Interviewer: A lone tryptophan sits in the helical site on our target, the flagellar secretion chaperone FliS from a Phycisphaerales bacterium.

The target's sequence is MPATPPNAYLRTKVMTASPAELRLLLIDGAIRFAEQARTGLVEQDHEKMFNGATRCQDIVMELLTTLRPDQAPELCERLSALYTYLYKRMVEGATTRDIKAVDEVLELLRYERETWVMLMDKLASDAGAAAAAPGAMSVQG

The starting minibinder, 65 residues long, is MSEDDKLSPFELMKEILKDILNSLKDMKPEELAEVIGSATEVFAERVKKKVSKGTLKLGDDDDDD

Co-folded model of the target and the binder:
């Protein structure tokens, strides 16, 4: 049996998150794993680097594949370009042991995180708008 | 930025992020939710299932583990 209770807390948080909160949790996870990969590169700990890079890449792929271009195709095209760059750049950073590449990934992810926080604040401040789709309310429950 | 100074791919992505933020400031919340897929049940169910199975990790253990 795993002896990692803090993972149970994060798993519970994920299982109870709204779709909007879940996307922010994905971005936070990508940052955390990119930081882990960076630390692995600095410490010459290839397991930490490999696990961090791979898990960051997995999250970025989820972010990319959840884009919905129906409503704003130009915006989604730009987000798709961003996530494709992040994925490829993390692969490059890990395979060539290039800390600068990982730092670029981190800077972009952190900027995106600030953007998503602003979006969540805007959605919350529009309380009467019911901006979340009706299906999102069942997730909250 | 001068026209002779090409943006690196990294700097281009930063400009894209700035443009995204500026576009989103005035967008309606319903449009935002649909664009980013945050309101879709399929997205949430898929991600939660992967996390539950351990095939997608969103956080690592505490380093004290």
């Amino acid at each position: 049996m795993p002896a990692t209770p803090p993972n149970a807390y994060l798993r519970t948080k994920v299982m109870t998150a709204s779709p909007a909160e879940l996307r922010l949790l994905l971005i936070d996870g990508a940052i955390r794993f990119a930081e882990q990969a960076r630390t692995g590169l600095v410490e010459q700990d290839h397991e930490k680097m490999f696990n961090g890079a791979t898990r960051c890449q997995d999250i970025v792929m989820e972010l990319l594949t959840t884009l919905r271009p129906d409503q704003a195709p130009e915006l989604c095209e730009r987000l798709s370009a961003l996530y494709t760059y992040l994925y490829k750049r993390m692969v490059e950073g890990a395979t060539t042991r290039d800390i600068k590449a990982v730092d670029e990934v981190l800077e972009l992810l952190r900027y995106e995180r600030e953007t998503w926080v602003m979006l969540m604040d805007k959605l919350a401040s529009d309380a009467g708008a019911a901006a979340a789709a009706p299906g999102a309310m069942s997730v909250q429950g | 930025m001068s026209e002779d100074d090409k943006l690196s791919p990294f700097e281009l992505m930063k400009e894209i992020l700035k443009d995204i933020l500026n576009s989103l400031k005035d967008m309606k919340p319903e449009e935002l939710a649909e664009v980013i897929g945050s309101a879709t049940e399929v997205f949430a169910e898929r991600v939660k299932k992967k996390v539950s199975k351990g095939t997608l990790k969103l956080g690592d253990d505490d380093d004290d583990d």

How should we read the effects of replacing binder residues?

Designer: The structures and outcomes are all computed, so they are plausible estimates rather than measurements. Each trial is compared with the baseline, the best design so far.

Interviewer: What comes of arginine in place of Phe10, in the binder's first helix?

Designer: It ranks worse and is dropped. Phenylalanine rests against the target's Glu104, Glu107 and Leu108, whereas the arginine variant has no reliably predicted placement. Nearby acids apparently cannot compensate for losing the ring.

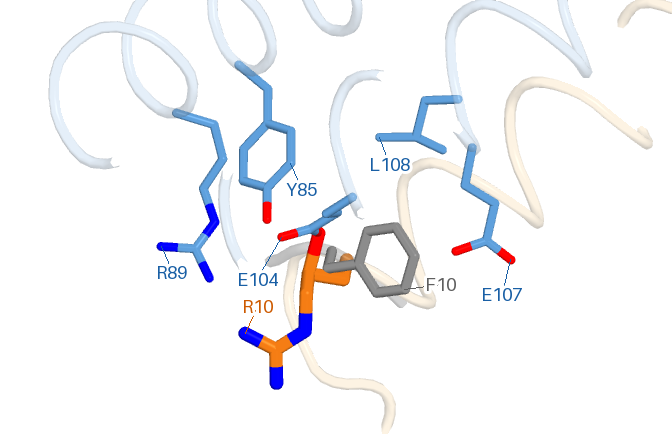
Arginine (orange) in place of Phe10 (gray), with target Glu104, Glu107 and Leu108 (blue). Here and below, any dashes link polar atoms that lie close in one sampled model; some don't hold up in repeat predictions, and the text doesn't count them.

Interviewer: And alanine in place of Thr40, in the second helix?

Designer: The ranking is about level, so the baseline stands. Either side chain only grazes the target's Pro19, leaving little contact to lose.

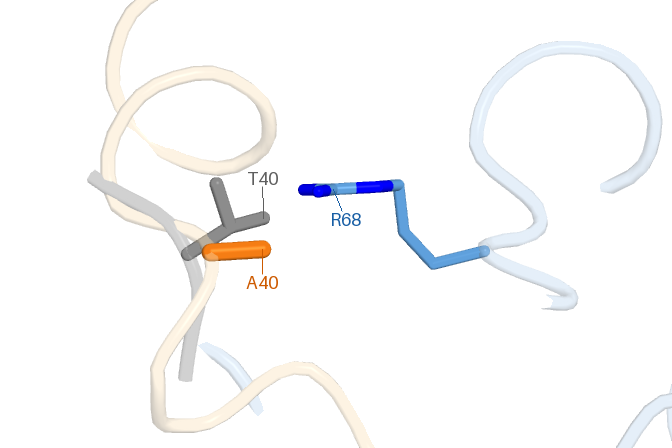
Alanine in place of Thr40, with target Arg68.

Interviewer: What about alanine in place of Met13, in the first helix?

Designer: Predicted affinity is similar, and methionine stays. Alanine still meets the target's Tyr85 and Leu108 but loses Leu82, a contact that seems dispensable.

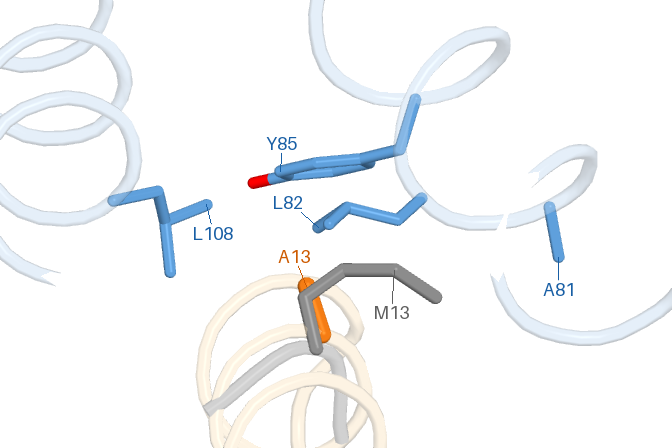
Alanine in place of Met13, with target Leu82, Tyr85 and Leu108.

Interviewer: Further along that helix, histidine in place of Leu21?

Designer: That is superior by the score and becomes the baseline. Histidine preserves the packing against the target's Thr115 and Met118 and adds a hydrogen bond to Thr115. Its polar ring probably suits that hydroxyl, to which leucine cannot bond.

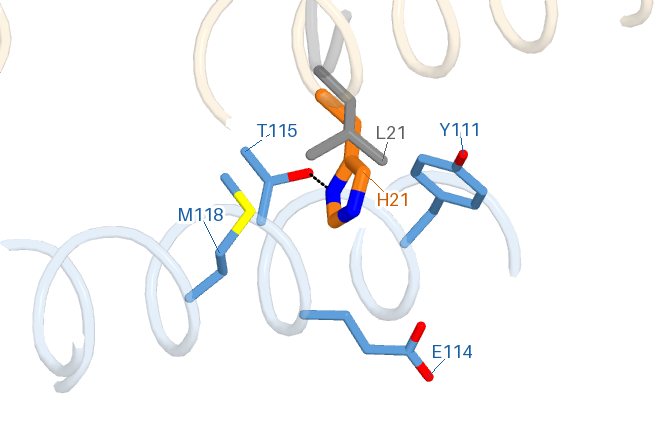
Histidine in place of Leu21, with target Thr115 and Met118.

Interviewer: How does leucine in place of Val35 fare?

Designer: It ranks about the same and is not kept. In the second helix, valine only brushes the target's Ala72 and Leu75. The longer leucine settles against Leu75, without evident benefit.

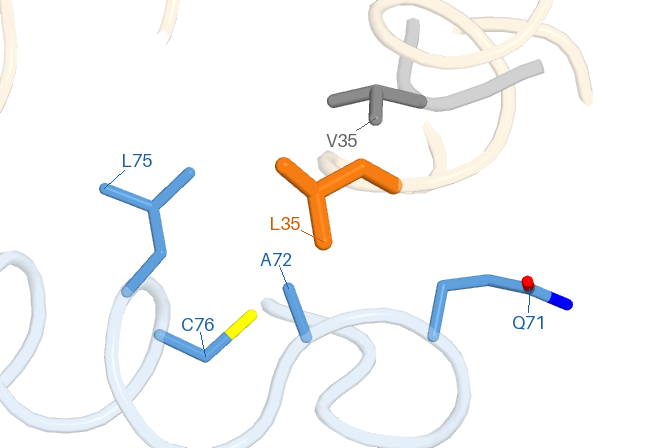
Leucine in place of Val35, with target Ala72 and Leu75.

Interviewer: And leucine in place of Phe43, in the same helix?

Designer: Predicted affinity is higher, so leucine carries forward. Both residues contact the target's Arg23, Leu26, Leu63 and Thr66, but leucine trades Leu22 for Glu62. Binder Thr40, Val42 and Val51 also gain contacts, with target Trp116, Thr66 and Arg11 respectively. A smaller hydrophobic side chain may let the helix sit more snugly.

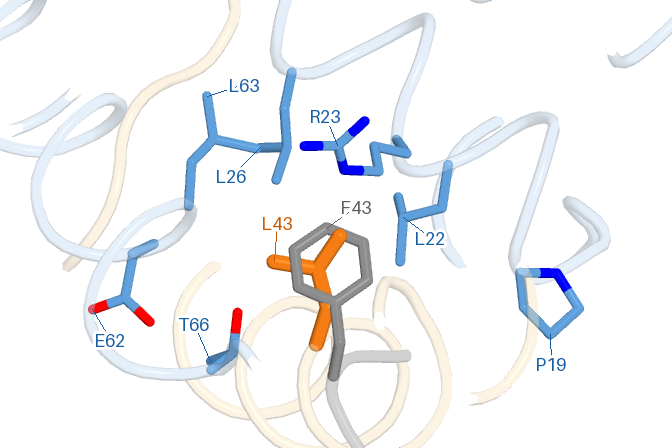
Leucine in place of Phe43, with target Arg23, Leu26, Leu63 and Thr66.

Interviewer: What happens with histidine in place of Phe10, asparagine in place of Ser38 and isoleucine in place of Thr40?

Designer: Together they are inferior by the score and are discarded. Histidine keeps phenylalanine's partners and hydrogen-bonds to target Glu107. Asparagine bonds to target Gln71 instead of the Arg68 backbone, and isoleucine loses target Trp116. Lost packing may outweigh the new bonds, but no single replacement can be blamed.

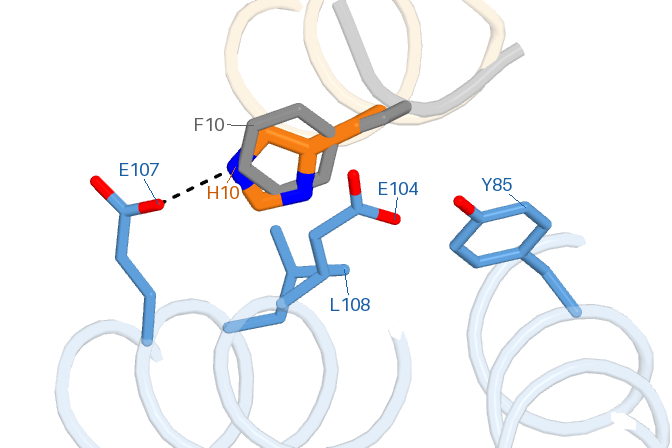
Histidine in place of Phe10, with target Glu104, Glu107 and Leu108.

Interviewer: What about methionine in place of Ile36, in the second helix?

Designer: The ranking hardly moves, so isoleucine remains. Both lie against the target's Trp116, Leu119 and Leu123, and methionine also reaches Ala20. This hydrophobic patch seems to accept either shape.

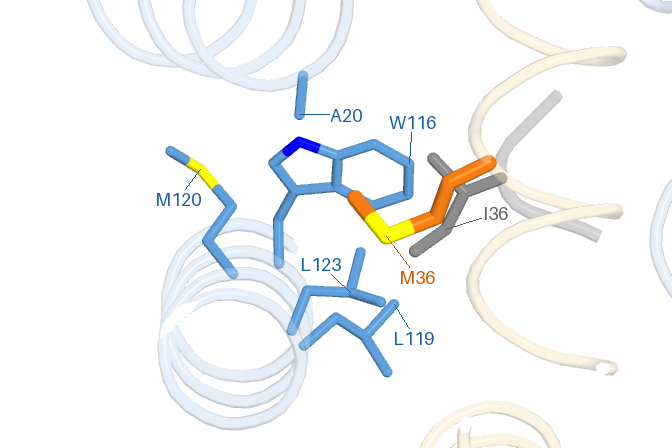
Methionine in place of Ile36, with target Ala20, Trp116, Leu119 and Leu123.

Interviewer: And nearby, alanine in place of Ser38?

Designer: It ranks better and joins the baseline. Serine hydrogen-bonds to the backbone of target Arg68; alanine makes a backbone-to-backbone bond there and also packs against that residue. Salt bridges appear from binder Glu41 to target Arg68 and from binder Asp19 to target Arg78. The hydroxyl seems unnecessary, and alanine's preference for helices may help.

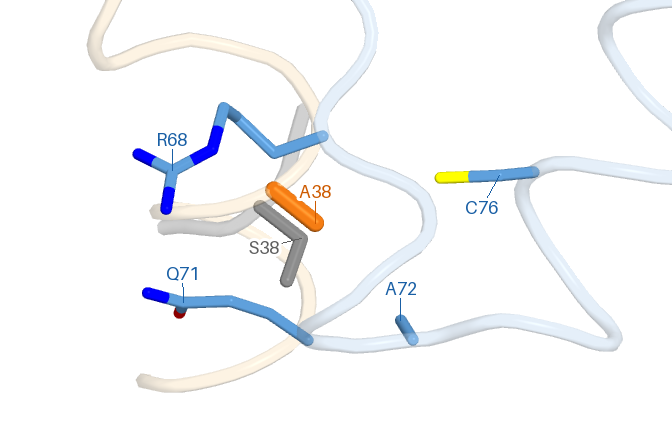
Alanine in place of Ser38, with target Arg68 and Gln71.

Interviewer: Back in the first helix, glutamine in place of Ile16?

Designer: Predicted affinity is essentially unchanged, as is the baseline. Isoleucine leans on the target's Arg78, which glutamine scarcely reaches. Contacts elsewhere come and go, perhaps cancelling out.

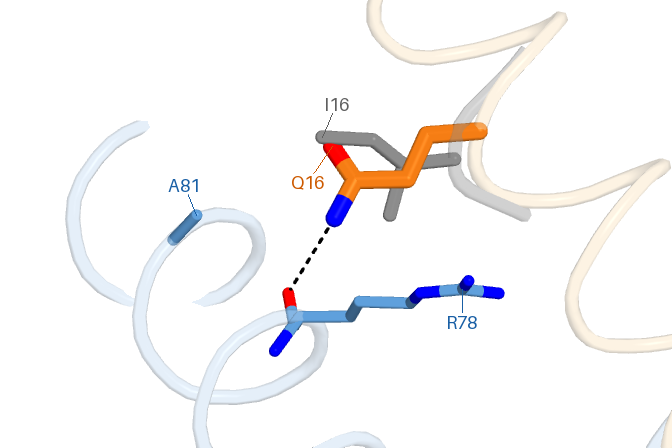
Glutamine in place of Ile16, with target Arg78 and Ala81.

Interviewer: What of phenylalanine in place of Leu17, tyrosine in place of Ile20 and valine in place of His21?

Designer: The trio ranks worse and is set aside. Phenylalanine loses target Glu112, tyrosine keeps target Leu75, Arg78 and Leu79, and valine gives up target Met118 and the hydrogen bond to Thr115. Other first-helix contacts with the target's Tyr85 and Arg78 vanish too. Crowding by the rings, the missing bond, or both could be responsible.

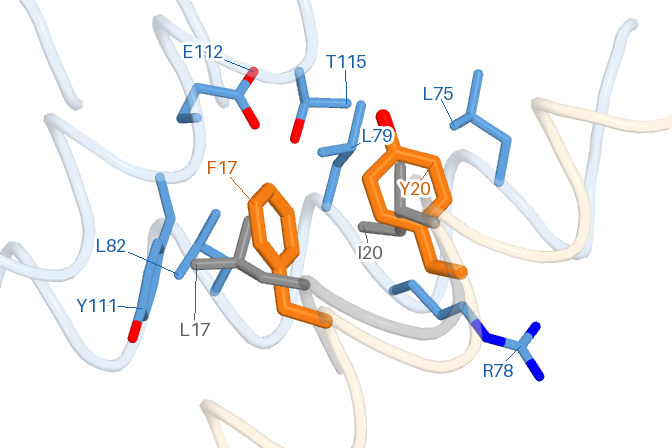
Phenylalanine in place of Leu17 and tyrosine in place of Ile20, with target Leu75, Leu79, Leu82 and Tyr111.

Interviewer: How about tyrosine in place of Thr40?

Designer: Predicted affinity is far lower, so threonine stays. In this baseline it nestles among the target's Pro19, Arg23 and Trp116. Tyrosine loses Pro19, and its binder neighbours lose contacts with target Arg68 and Thr66. The ring is probably too large for the space.

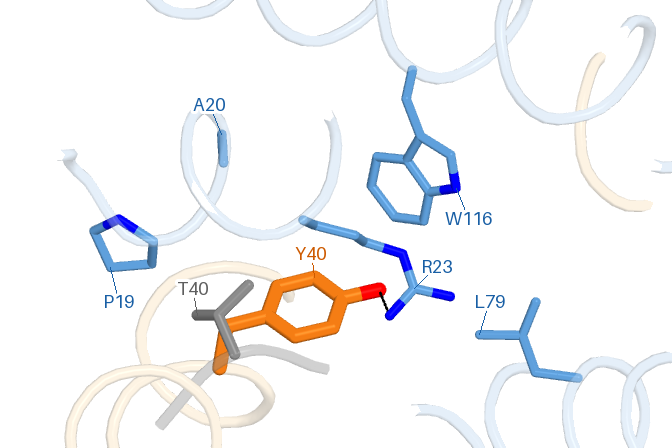
Tyrosine in place of Thr40, with target Pro19, Arg23 and Trp116.

Interviewer: What of isoleucine in place of Asp19, valine in place of Leu24 and alanine in place of Thr40?

Designer: This combination is superior by the score, and all three carry forward. Isoleucine exchanges a salt bridge with target Arg78 for packing against it. Valine touches the target's Thr115 and Met118 as well as leucine's partner, Leu119. Alanine retains threonine's contacts, while binder Val35 gains target Trp116 and Leu119. Alanine alone is neutral on the starting design, and here the credit cannot be divided.

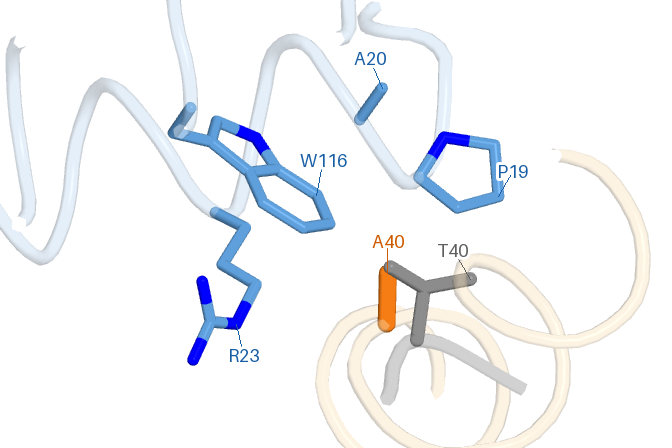
Alanine in place of Thr40, with target Pro19, Arg23 and Trp116.

Interviewer: And methionine in place of Leu32, serine in place of Glu34 and valine in place of Ala44?

Designer: That ranks far worse, and none is kept. In the second helix, methionine retains the target's Leu119, Lys122 and Leu123, and position 34 still only skims target Gln71 and Ala72. Valine keeps target Pro19 but loses Leu22, while binder Ala40 loses target Arg23 and Trp116. Extra bulk at 44 might lift the helix, though this trial does not isolate it.

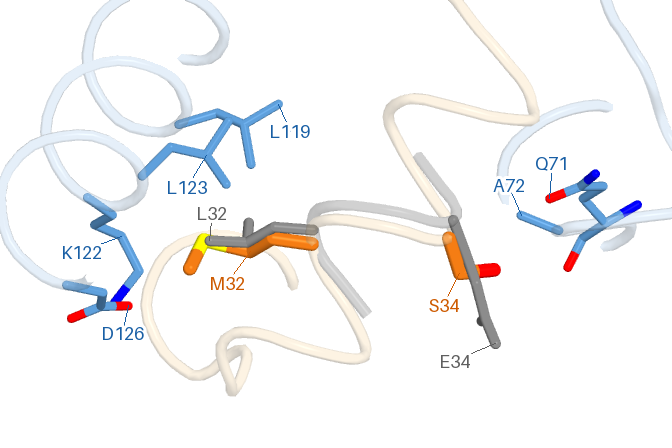
Methionine in place of Leu32 and serine in place of Glu34, with target Gln71, Leu119 and Leu123.

Interviewer: In the binder's tail, what does phenylalanine in place of Asp62 do?

Designer: It is comparable by the score, so the baseline holds. Aspartate has no lasting partner, while the ring lies against the target's Leu10 and Arg11. The contacts do not explain why this brings no gain.

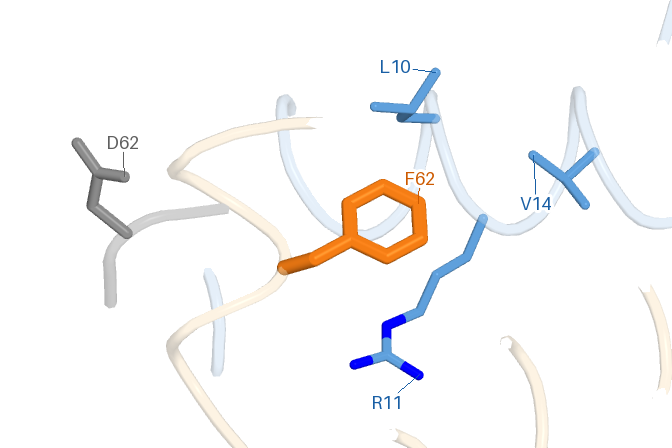
Phenylalanine in place of Asp62, with target Leu10 and Arg11 and the old binder overlaid on the new pose.

Interviewer: Next door, isoleucine in place of Asp61?

Designer: Predicted affinity is much the same, and aspartate remains. It touches the target's Asn7, whereas isoleucine finds no stable contact, suggesting this interaction matters little.

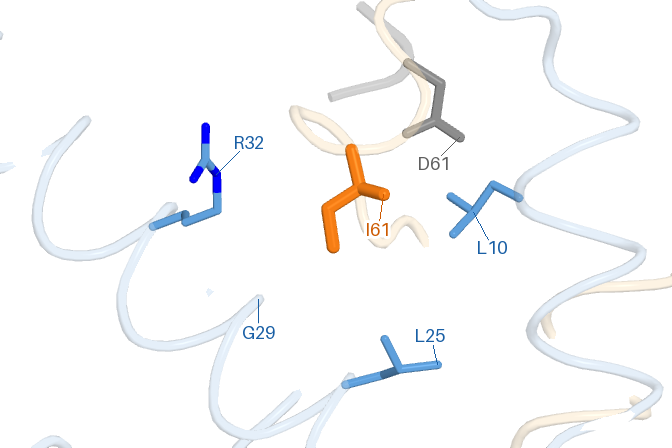
Isoleucine in place of Asp61, with target Leu10, Leu25 and Arg32 and the old binder overlaid on the new pose.

Interviewer: And glutamine in place of Ile16, on the current baseline?

Designer: Again it ranks about level and is not adopted. This time glutamine hydrogen-bonds to target Arg78, apparently an even trade for isoleucine's packing.

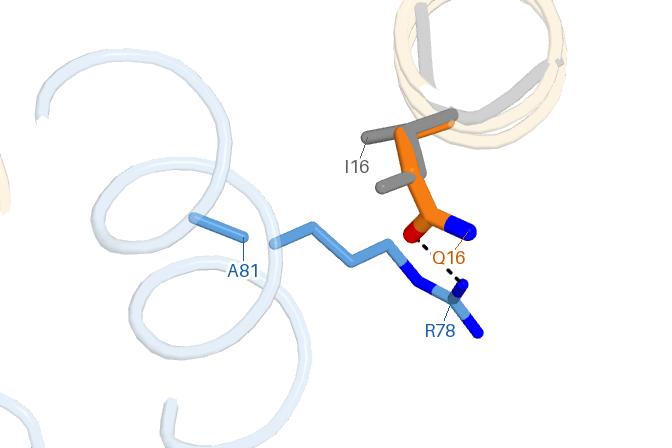
Glutamine in place of Ile16, with target Arg78 and Ala81.

Interviewer: Which design comes out best overall?

Designer: The one carrying Ile19, His21, Val24, Ala38, Ala40 and Leu43, which ranks far better than the start and has a confidently predicted interface.

Its sequence is MSEDDKLSPFELMKEILKIIHNSVKDMKPEELAEVIGAAAEVLAERVKKKVSKGTLKLGDDDDDD

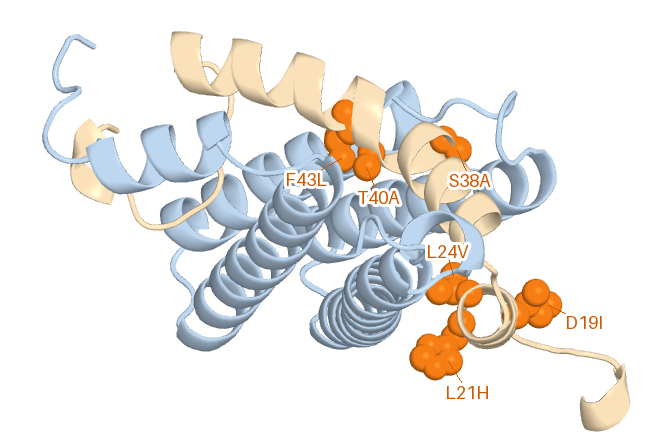
The final complex, with the target pale blue, the binder pale orange and the changed side chains as orange spheres.

Interviewer: So what does this target want from a binder?

Designer: The predictions favor two helices with largely hydrophobic contact faces. On the first, Phe10, Leu17 and Ile20 cover the target's surface around Leu108, Leu82 and Leu79, while His21 combines packing with a hydrogen bond to target Thr115.

On the second, they favor a hydrophobic residue at 36, alanine at 38, a small side chain at 40 against target Trp116, leucine over phenylalanine at 43 and, less certainly, alanine at 44. Binder Arg46 and Lys50 form modelled salt bridges with target Glu62, though no trial probes them.

Binder positions 13, 16, 35, 61 and 62 tolerate the replacements tried without improving. The predictions argue against arginine at 10, a large ring at 40, and rings at 17 and 20 combined with valine at 21. Along the second helix especially, they favor a close fit over added bulk.